# Shaping a minibinder for a DUF6504 protein surface

How does a small helical protein grip a surface that is greasy, polar and charged all at once? The site considered here, on a DUF6504 domain-containing protein from the bacterial candidate phyla, mixes aromatic rings and methionine with threonines, exposed backbone and basic side chains. Burying nonpolar groups is generally favorable, but each polar group that loses its water needs a new partner.

Target sequence: MDKKEKFVSESITPVTGTFDTGAMARGEPGLPAQFVWRETKYSVTKILDKWKESSPCKSGGKEKYVRKHWYKIETKSGEIMNIYFERKSLPRGQRKIRWWLYSIIEE

Starting minibinder, 89 residues: SKKAMIKLIKKMKKKIKSLIKLIKKLSDKYDDELDDIDIFVDELTGDDDDDDDDDDLENFSEAALAYIINFFSVMLFKLSNILKKVLNQ

Folding the sequences together gives this model.
Amino acid sequence: MDKKEKFVSESITPVTGTFDTGAMARGEPGLPAQFVWRETKYSVTKILDKWKESSPCKSGGKEKYVRKHWYKIETKSGEIMNIYFERKSLPRGQRKIRWWLYSIIEE
Amino acid sequence: SKKAMIKLIKKMKKKIKSLIKLIKKLSDKYDDELDDIDIFVDELTGDDDDDDDDDDLENFSEAALAYIINFFSVMLFKLSNILKKVLNQ
Repeated sequence: MDKKEKFVSESITPVTGTFDTGAMARGEPGLPAQFVWRETKYSVTKILDKWKESSPCKSGGKEKYVRKHWYKIETKSGEIMNIYFERKSLPRGQRKIRWWLYSIIEE
Repeated sequence: SKKAMIKLIKKMKKKIKSLIKLIKKLSDKYDDELDDIDIFVDELTGDDDDDDDDDDLENFSEAALAYIINFFSVMLFKLSNILKKVLNQ
């Protein structure tokens, strides 16, 4: 039972048209069912866990600012990946990179 | 047609952005929800407020374009309801 987490911290490219628009309509990120990492396309078959990472709210009177939405997923190829959506919008660069592969869990 | 769908998506996107801006001028109560809508419409079209043309939309199938149109319709309805609440407070 010695699973190892390999840290990656690289962006991924969602496959256009595979976003979960139902989740978006509920105010959640639309986890893409397919994405590309290092020129390989991956398909999400299971969401094993999800959680939110918040930071302290400052001015503006809101209690907390959700910064990242995390997803532990299983791919069709069997990889277990921790990916996240970076919610805070910094309008630098035309296509803000919002989806990141944080780590891969190896068996 | 595909060209007609793309034209409609662009028009809806402009309206969505305009409504978000208007509501934010009138109230800060809905900023989180408005920010979500703003982000999601950009993600679906692959555009991040850059001076990009509409070439990205040309790469979508008609089914994908219809999917986007449906989602934008839902967002416009949601924004209209928020605006109504803000104006009736």

All structures and binding effects described here are computed predictions rather than measurements. Each design is made from the best sequence so far, called the parent sequence, and its edits carry forward only if it improves on that parent.

In the starting model, binder helix 2 presents D36, I39, F40, E43 and L44 to the target, and helix 4 presents Y67, F71, M75 and K78. The binder's loop residues D48 and F60 also make contact.

## 1. Positions 40 and 48

Changing F to S at position 40 and D to E at position 48 makes the modelled interaction weaker. In the parent sequence, binder F40 lies against target M24, G27, E28 and P29, while binder D48 touches target K96. The variant cannot be placed reliably on the target. Losing the broad aromatic face is a plausible cause, although the paired edits cannot be separated. Neither is kept.

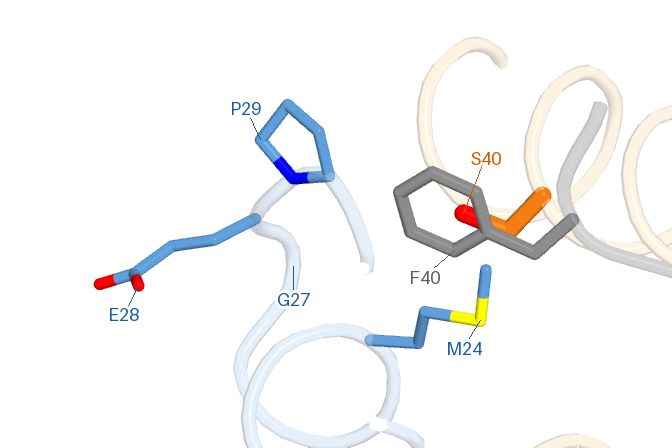
The edit F to S at position 40, with the old side chain in gray, the new one in orange, and target M24, G27, E28 and P29 in blue. Here and below, any dashes link polar atoms that lie close in one sampled model; only those that persist from model to model count as bonds in the text.

## 2. Position 43

With E to D at position 43, the modelled interaction stays about the same. The binder's glutamate touches target F19 and hydrogen bonds to target W99. The shorter aspartate still reaches target F19 but trades the hydrogen bond for a salt bridge to target R98. One polar contact appears to compensate for the other, and the parent sequence keeps E43.

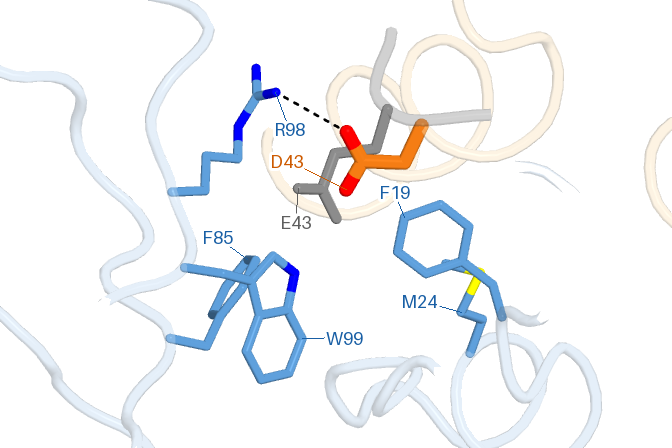
The edit E to D at position 43, beside target F19, M24, F85, R98 and W99.

## 3. Positions 46 and 64

This design combines G to Q at position 46 with A to T at position 64, and the modelled interaction gets stronger. Neither original residue has a steady target contact. Now binder Q46, in a loop, hydrogen bonds to target T16, and binder T64 rests against the same threonine from helix 4. This suits a residue that offers both a hydroxyl and a methyl group.

Elsewhere, binder Y67 gains contact with target G17 and a hydrogen bond to the backbone of target F19, while binder L44 and F71 lose touch with target T21 and A25, respectively. The gain cannot be assigned to either edit alone, and both carry forward.

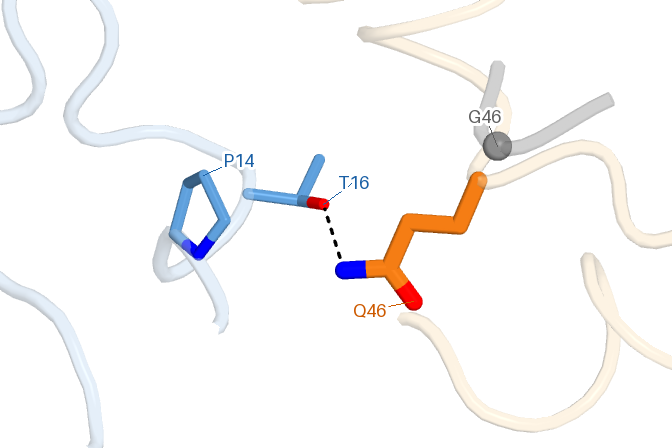
The edit G to Q at position 46, near target P14 and T16.

## 4. Position 40

The edit F to Y at position 40 strengthens the modelled interaction. The binder's ring still covers target M24, E28 and P29, though it loses contact with target G27, and the tyrosine adds a hydrogen bond to the backbone of target E28. Binder D32 also gains a backbone hydrogen bond to target R87. Tyrosine probably suits this loop because it preserves the flat surface while satisfying a backbone polar group. Y40 joins the parent sequence.

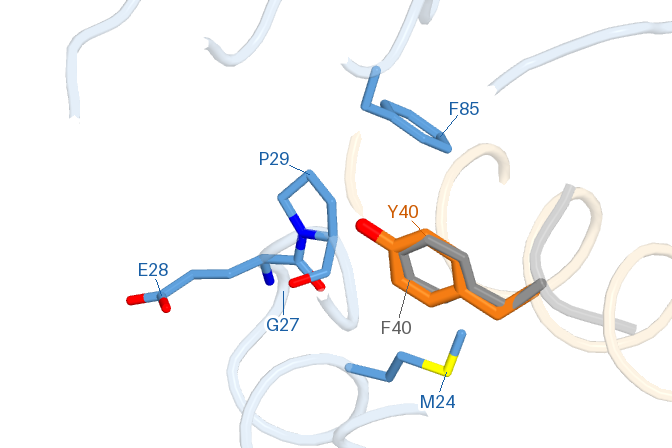
The edit F to Y at position 40, with target M24, G27, E28, P29 and F85.

## 5. Position 40

After Y to M at position 40, the modelled interaction is much weaker. The parent's tyrosine spans target M24, E28 and P29 and bonds to the backbone there, whereas the variant has no dependable binding geometry. Methionine is nonpolar but lacks both ring and hydroxyl, which suggests that hydrophobicity alone is insufficient here. The binder keeps Y40.

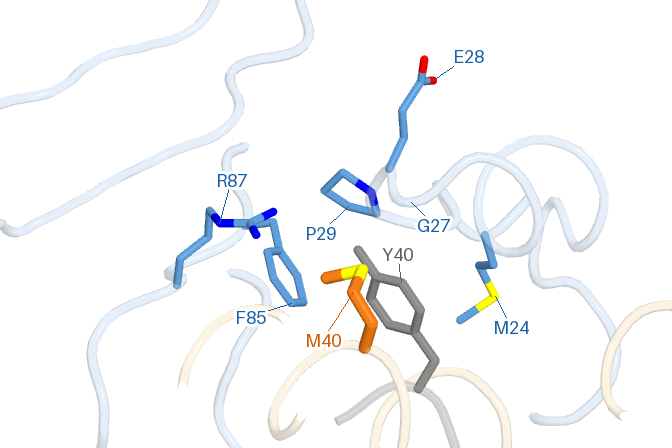
The edit Y to M at position 40, among target M24, G27, E28, P29, F85 and R87.

## 6. Position 39

Changing I to L at position 39 sharply weakens the modelled interaction. Binder I39 leans on target R98, while leucine meets target F85 instead, and the backbone hydrogen bond between binder D32 and target R87 disappears. The side chains are isomers, so the likely issue is shape: moving the branch point may change how helix 2 sits. Isoleucine stays.

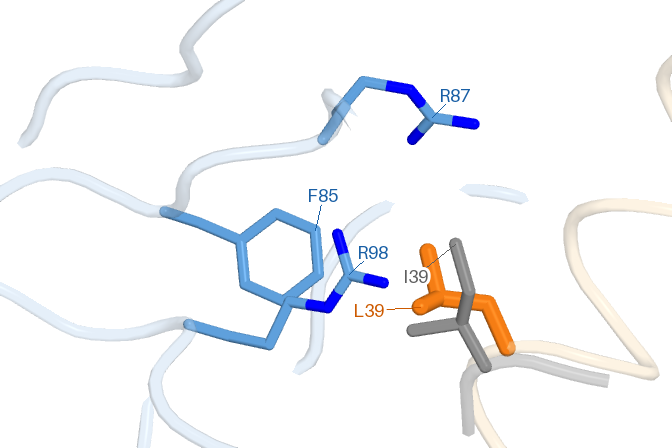
The edit I to L at position 39, beside target F85, R87 and R98.

## 7. Position 78

With K to D at position 78, the modelled interaction becomes far weaker. Binder K78 reaches from helix 4 to hydrogen bond with the backbone of target A25, and the variant yields no trustworthy placement. Aspartate is shorter, oppositely charged and unable to donate that bond. Any of these differences could matter, and the edit is dropped.

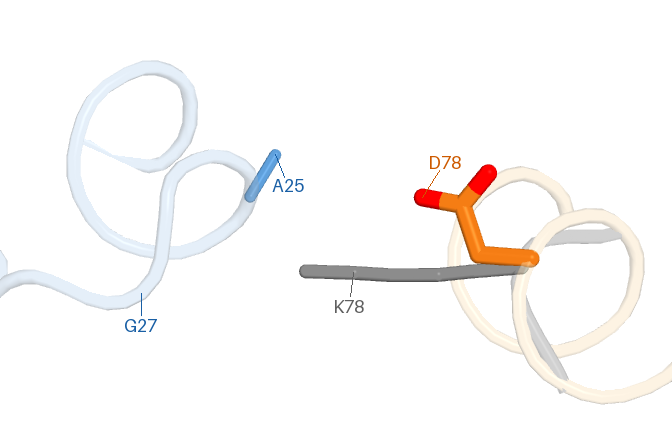
The edit K to D at position 78, with the variant laid onto the earlier design's pose near target A25 and G27.

## 8. Position 44

The edit L to S at position 44 leaves the modelled interaction much weaker. Binder L44 sits against target F19, while serine makes no lasting contact with the target. A small polar side chain probably leaves that aromatic surface poorly covered. The parent sequence retains leucine.

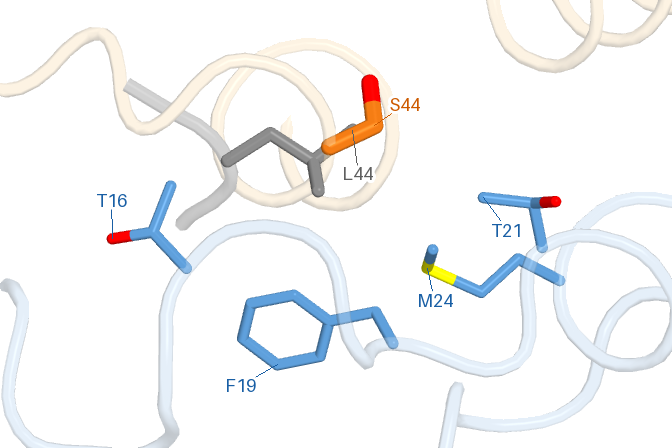
The edit L to S at position 44, with target T16, F19, T21 and M24.

## 9. Positions 39 and 78

Together, I to Y at position 39 and K to M at position 78 greatly weaken the modelled interaction. Binder Y39 retains isoleucine's contact with target R98 and adds target F85 and W99. Binder M78 touches target M24, replacing lysine's hydrogen bond to the backbone of target A25.

The whole binder also shifts. Its D36 now touches target F85 and pairs with target R98, and its Y40 reaches target F19 but leaves target E28 and P29, losing the backbone hydrogen bond. The new contacts may therefore come at the price of a better arrangement. Neither edit is isolated, and neither is kept.

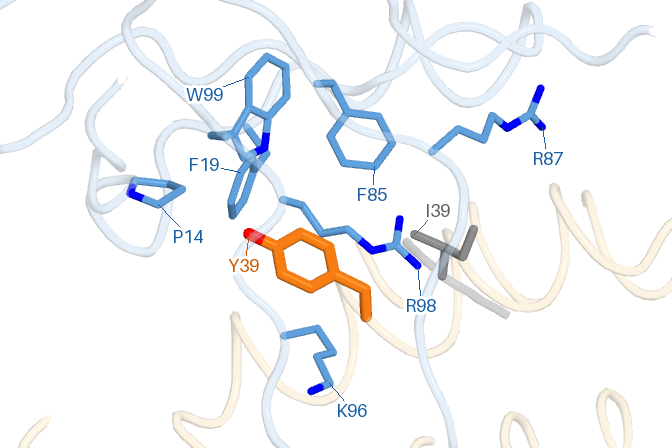
The edit I to Y at position 39, among target P14, F19, F85, R87, K96, R98 and W99.

## 10. Position 67

Changing Y to D at position 67 makes little difference to the modelled interaction. Aspartate preserves the contact with target T21 but gives up tyrosine's contact with target G17 and its bond to the backbone of target F19. Meanwhile, binder L44 gains target M24 and binder F71 regains target A25, perhaps offsetting the loss. The parent sequence is unchanged.

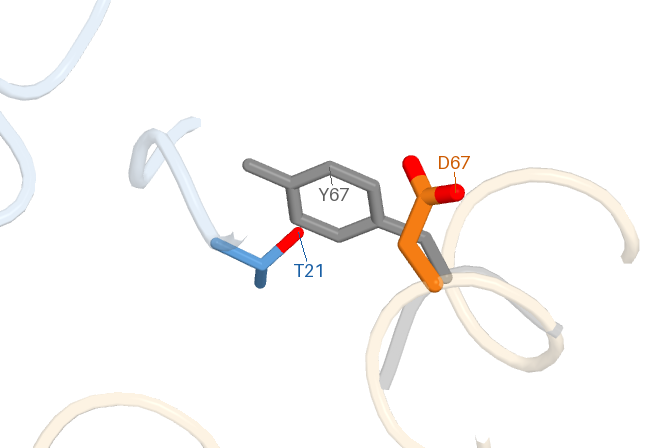
The edit Y to D at position 67, with the old binder laid onto the new pose beside target T21.

## 11. Positions 36 and 78

Pairing D to Q at position 36 with K to W at position 78 gives a far weaker modelled interaction. In the parent, binder D36 forms a salt bridge with target R87, and binder K78 bonds to the backbone of target A25. The variant's position on the target is uncertain. Neutral glutamine cannot form the ion pair, and tryptophan may be awkward to accommodate, but their shares of the loss are unknown. Both edits are discarded.

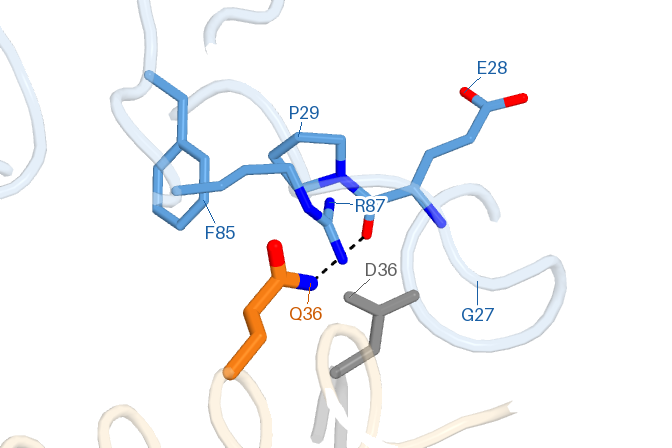
The edit D to Q at position 36, near target G27, E28, P29, F85 and R87.

## 12. Positions 35 and 48

With D to F at position 35 and D to Q at position 48, the modelled interaction holds roughly level. On helix 2, binder D35 only grazes target R87, whereas phenylalanine lies against target R87 and S89. Binder position 48, without a steady contact in the parent, gains a main-chain hydrogen bond to the backbone of target K96. Salt bridges also appear from binder D32 to target R87 and from binder D42 to target K96. These added contacts do not explain the flat outcome, and the edits are not retained.

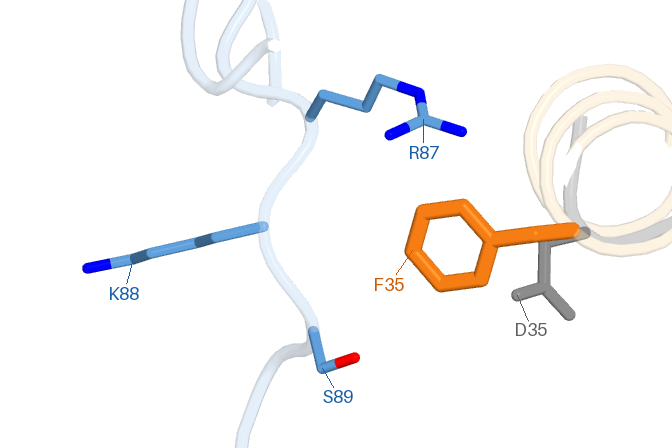
The edit D to F at position 35, beside target R87, K88 and S89.

## 13. Position 67

After Y to K at position 67, the modelled interaction gets stronger. Like tyrosine, lysine touches target T21 and bonds to the backbone of target F19, but it also hydrogen bonds to the backbone of target G17, which the tyrosine merely touches. Binder L44 and F71 gain target M24 and A25, respectively.

Those same neighboring gains accompany aspartate in design 10 without a net benefit. The likelier advantage is therefore lysine's flexible, positively charged tip, which is well suited to backbone carbonyls. K67 enters the parent sequence.

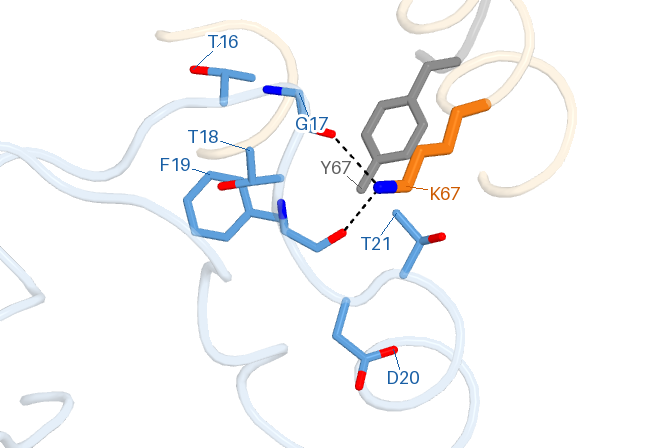
The edit Y to K at position 67, along target T16, G17, T18, F19, D20 and T21.

## 14. Positions 40 and 67

This design makes the edits Y to I at position 40 and K to Y at position 67, and the modelled interaction weakens greatly. In the parent, binder Y40 covers target M24, G27, E28 and P29 and bonds to the backbone of target G27 and E28, while binder K67 bonds to the backbone of target G17 and F19. No convincing arrangement emerges for the variant. Earlier parents accommodate tyrosine at 67, so losing the ring at 40 is a plausible contributor, though that edit is not tested alone. Neither carries forward.

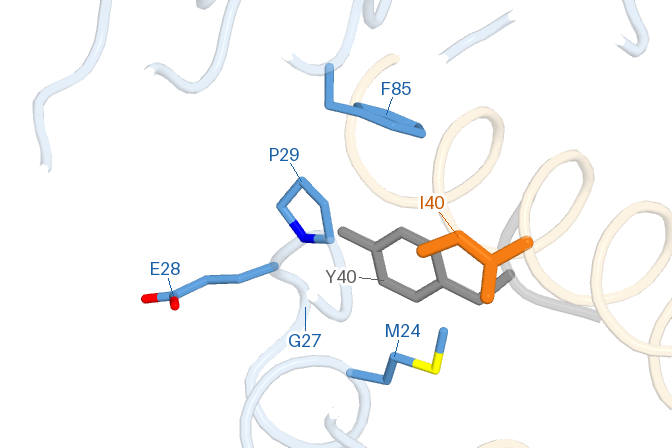
The edit Y to I at position 40, with target M24, G27, E28, P29 and F85.

## 15. Position 60

The edit F to L at position 60 leaves the modelled interaction essentially unchanged. Either side chain reaches target T16 from the binder loop, suggesting that a ring is optional here. Binder K67 loses its contacts with target G17, F19 and T21, and it is unclear why this costs so little. The binder retains F60.

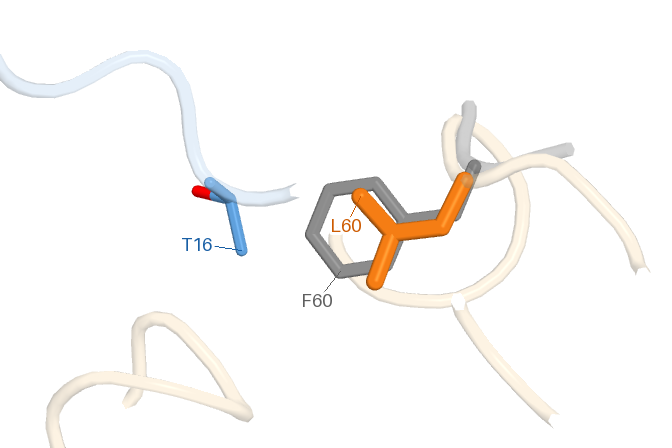
The edit F to L at position 60, next to target T16.

## 16. Position 37

Changing I to W at position 37 has no clear effect on the modelled interaction. Binder I37, on helix 2, has no steady target partner, whereas tryptophan hydrogen bonds to the backbone of target M24 and A25. Binder K78, however, loses its own bond to target A25. One donor seems simply to replace another, and the parent sequence stays as it is.

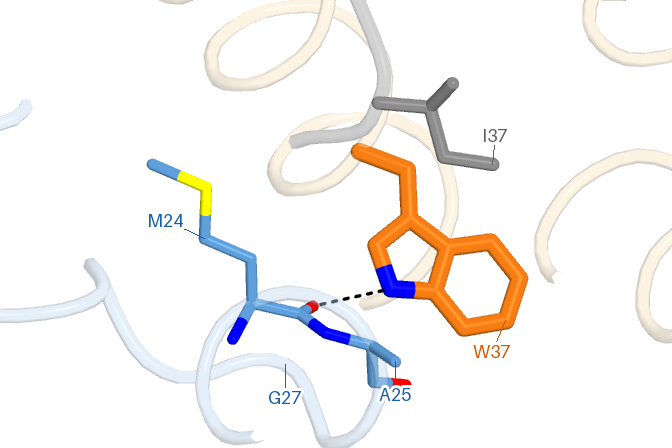
The edit I to W at position 37, near target M24, A25 and G27.

## 17. Position 43

With E to R at position 43, the modelled interaction gets much weaker. The parent's glutamate touches target F19 and bonds to target W99, but the variant cannot be positioned with confidence. Design 2 places target R98 within reach of this position, so repulsion between arginines is a reasonable inference, as is crowding. The edit is rejected.

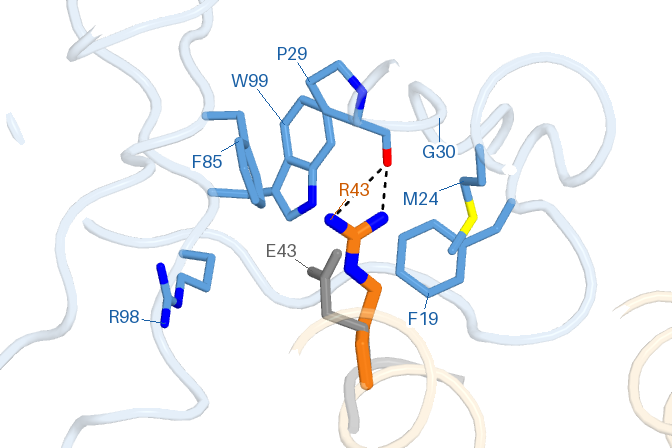
The edit E to R at position 43, among target F19, M24, P29, G30, F85, R98 and W99.

## 18. Positions 37 and 43

Combining I to W at position 37 with E to M at position 43 strengthens the modelled interaction. Binder W37 again bonds to the backbone of target M24 and A25 as binder K78 lets go. Binder M43 gives up glutamate's hydrogen bond and nestles against target F19, F85 and W99, and binder T64 regains contact with target T16.

Tryptophan alone makes no clear difference in design 16, which points to methionine, whose flexible nonpolar chain suits an aromatic cluster. Whether it needs the tryptophan alongside is untested. Both edits are kept.

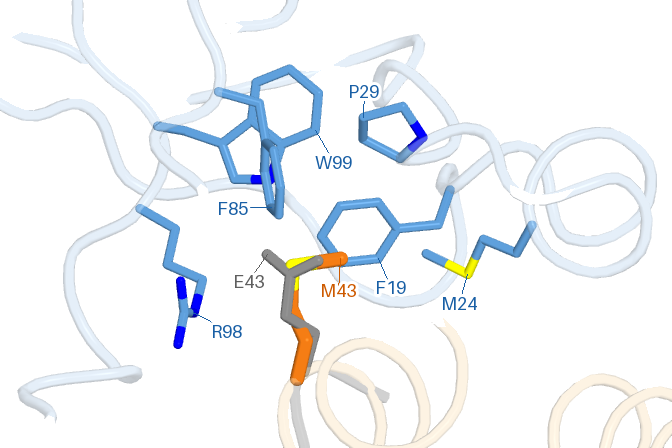
The edit E to M at position 43, with target F19, M24, P29, F85, R98 and W99.

## What this target wants from a binder

Design 18 is the best overall, with a confidently predicted interface and a far stronger modelled interaction than the start. It carries the new residues W37, Y40, M43, Q46, T64 and K67.

Its sequence: SKKAMIKLIKKMKKKIKSLIKLIKKLSDKYDDELDDWDIYVDMLTQDDDDDDDDDDLENFSEATLAKIINFFSVMLFKLSNILKKVLNQ

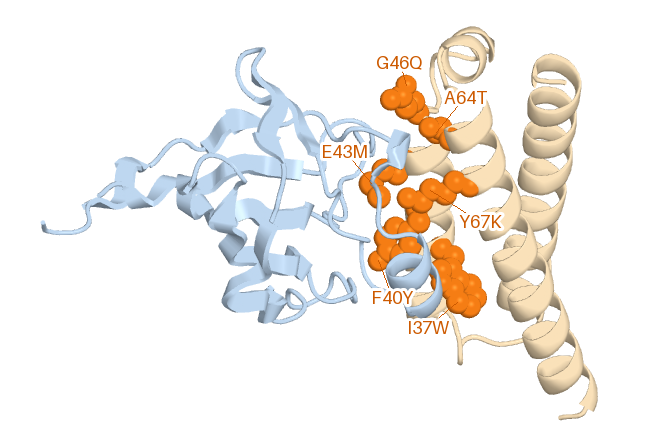
The whole final complex, with the target in pale blue, the binder in pale orange and side chains that differ from the start as orange spheres.

On binder helix 2, the predictions favor a closely fitted, largely nonpolar face. Tyrosine at 40 covers target M24 and P29 while bonding to the loop backbone, methionine at 43 meets target F19, F85 and W99, and leucine at 44 covers target F19, T21 and M24. Isoleucine is preferred at 39, against target R98. Aspartate at 36 pairs with target R67 and R87, although its contribution is never isolated.

Around this face, the predictions favor partners for the target's polar groups: lysine at 67 for the backbone of target G17 and F19, and glutamine at 46 together with threonine at 64 for target T16. Every parent sequence also offers a donor to the backbone of target A25, from either binder K78 or W37.

The predictions argue against a nonaromatic residue at binder position 40, leucine at 39, arginine at 43, serine at 44 and aspartate at 78, while position 60 tolerates leucine as well as phenylalanine. Extra contacts alone do not ensure a stronger modelled interaction, especially when they come with a shift that pulls binder Y40 away from its target loop.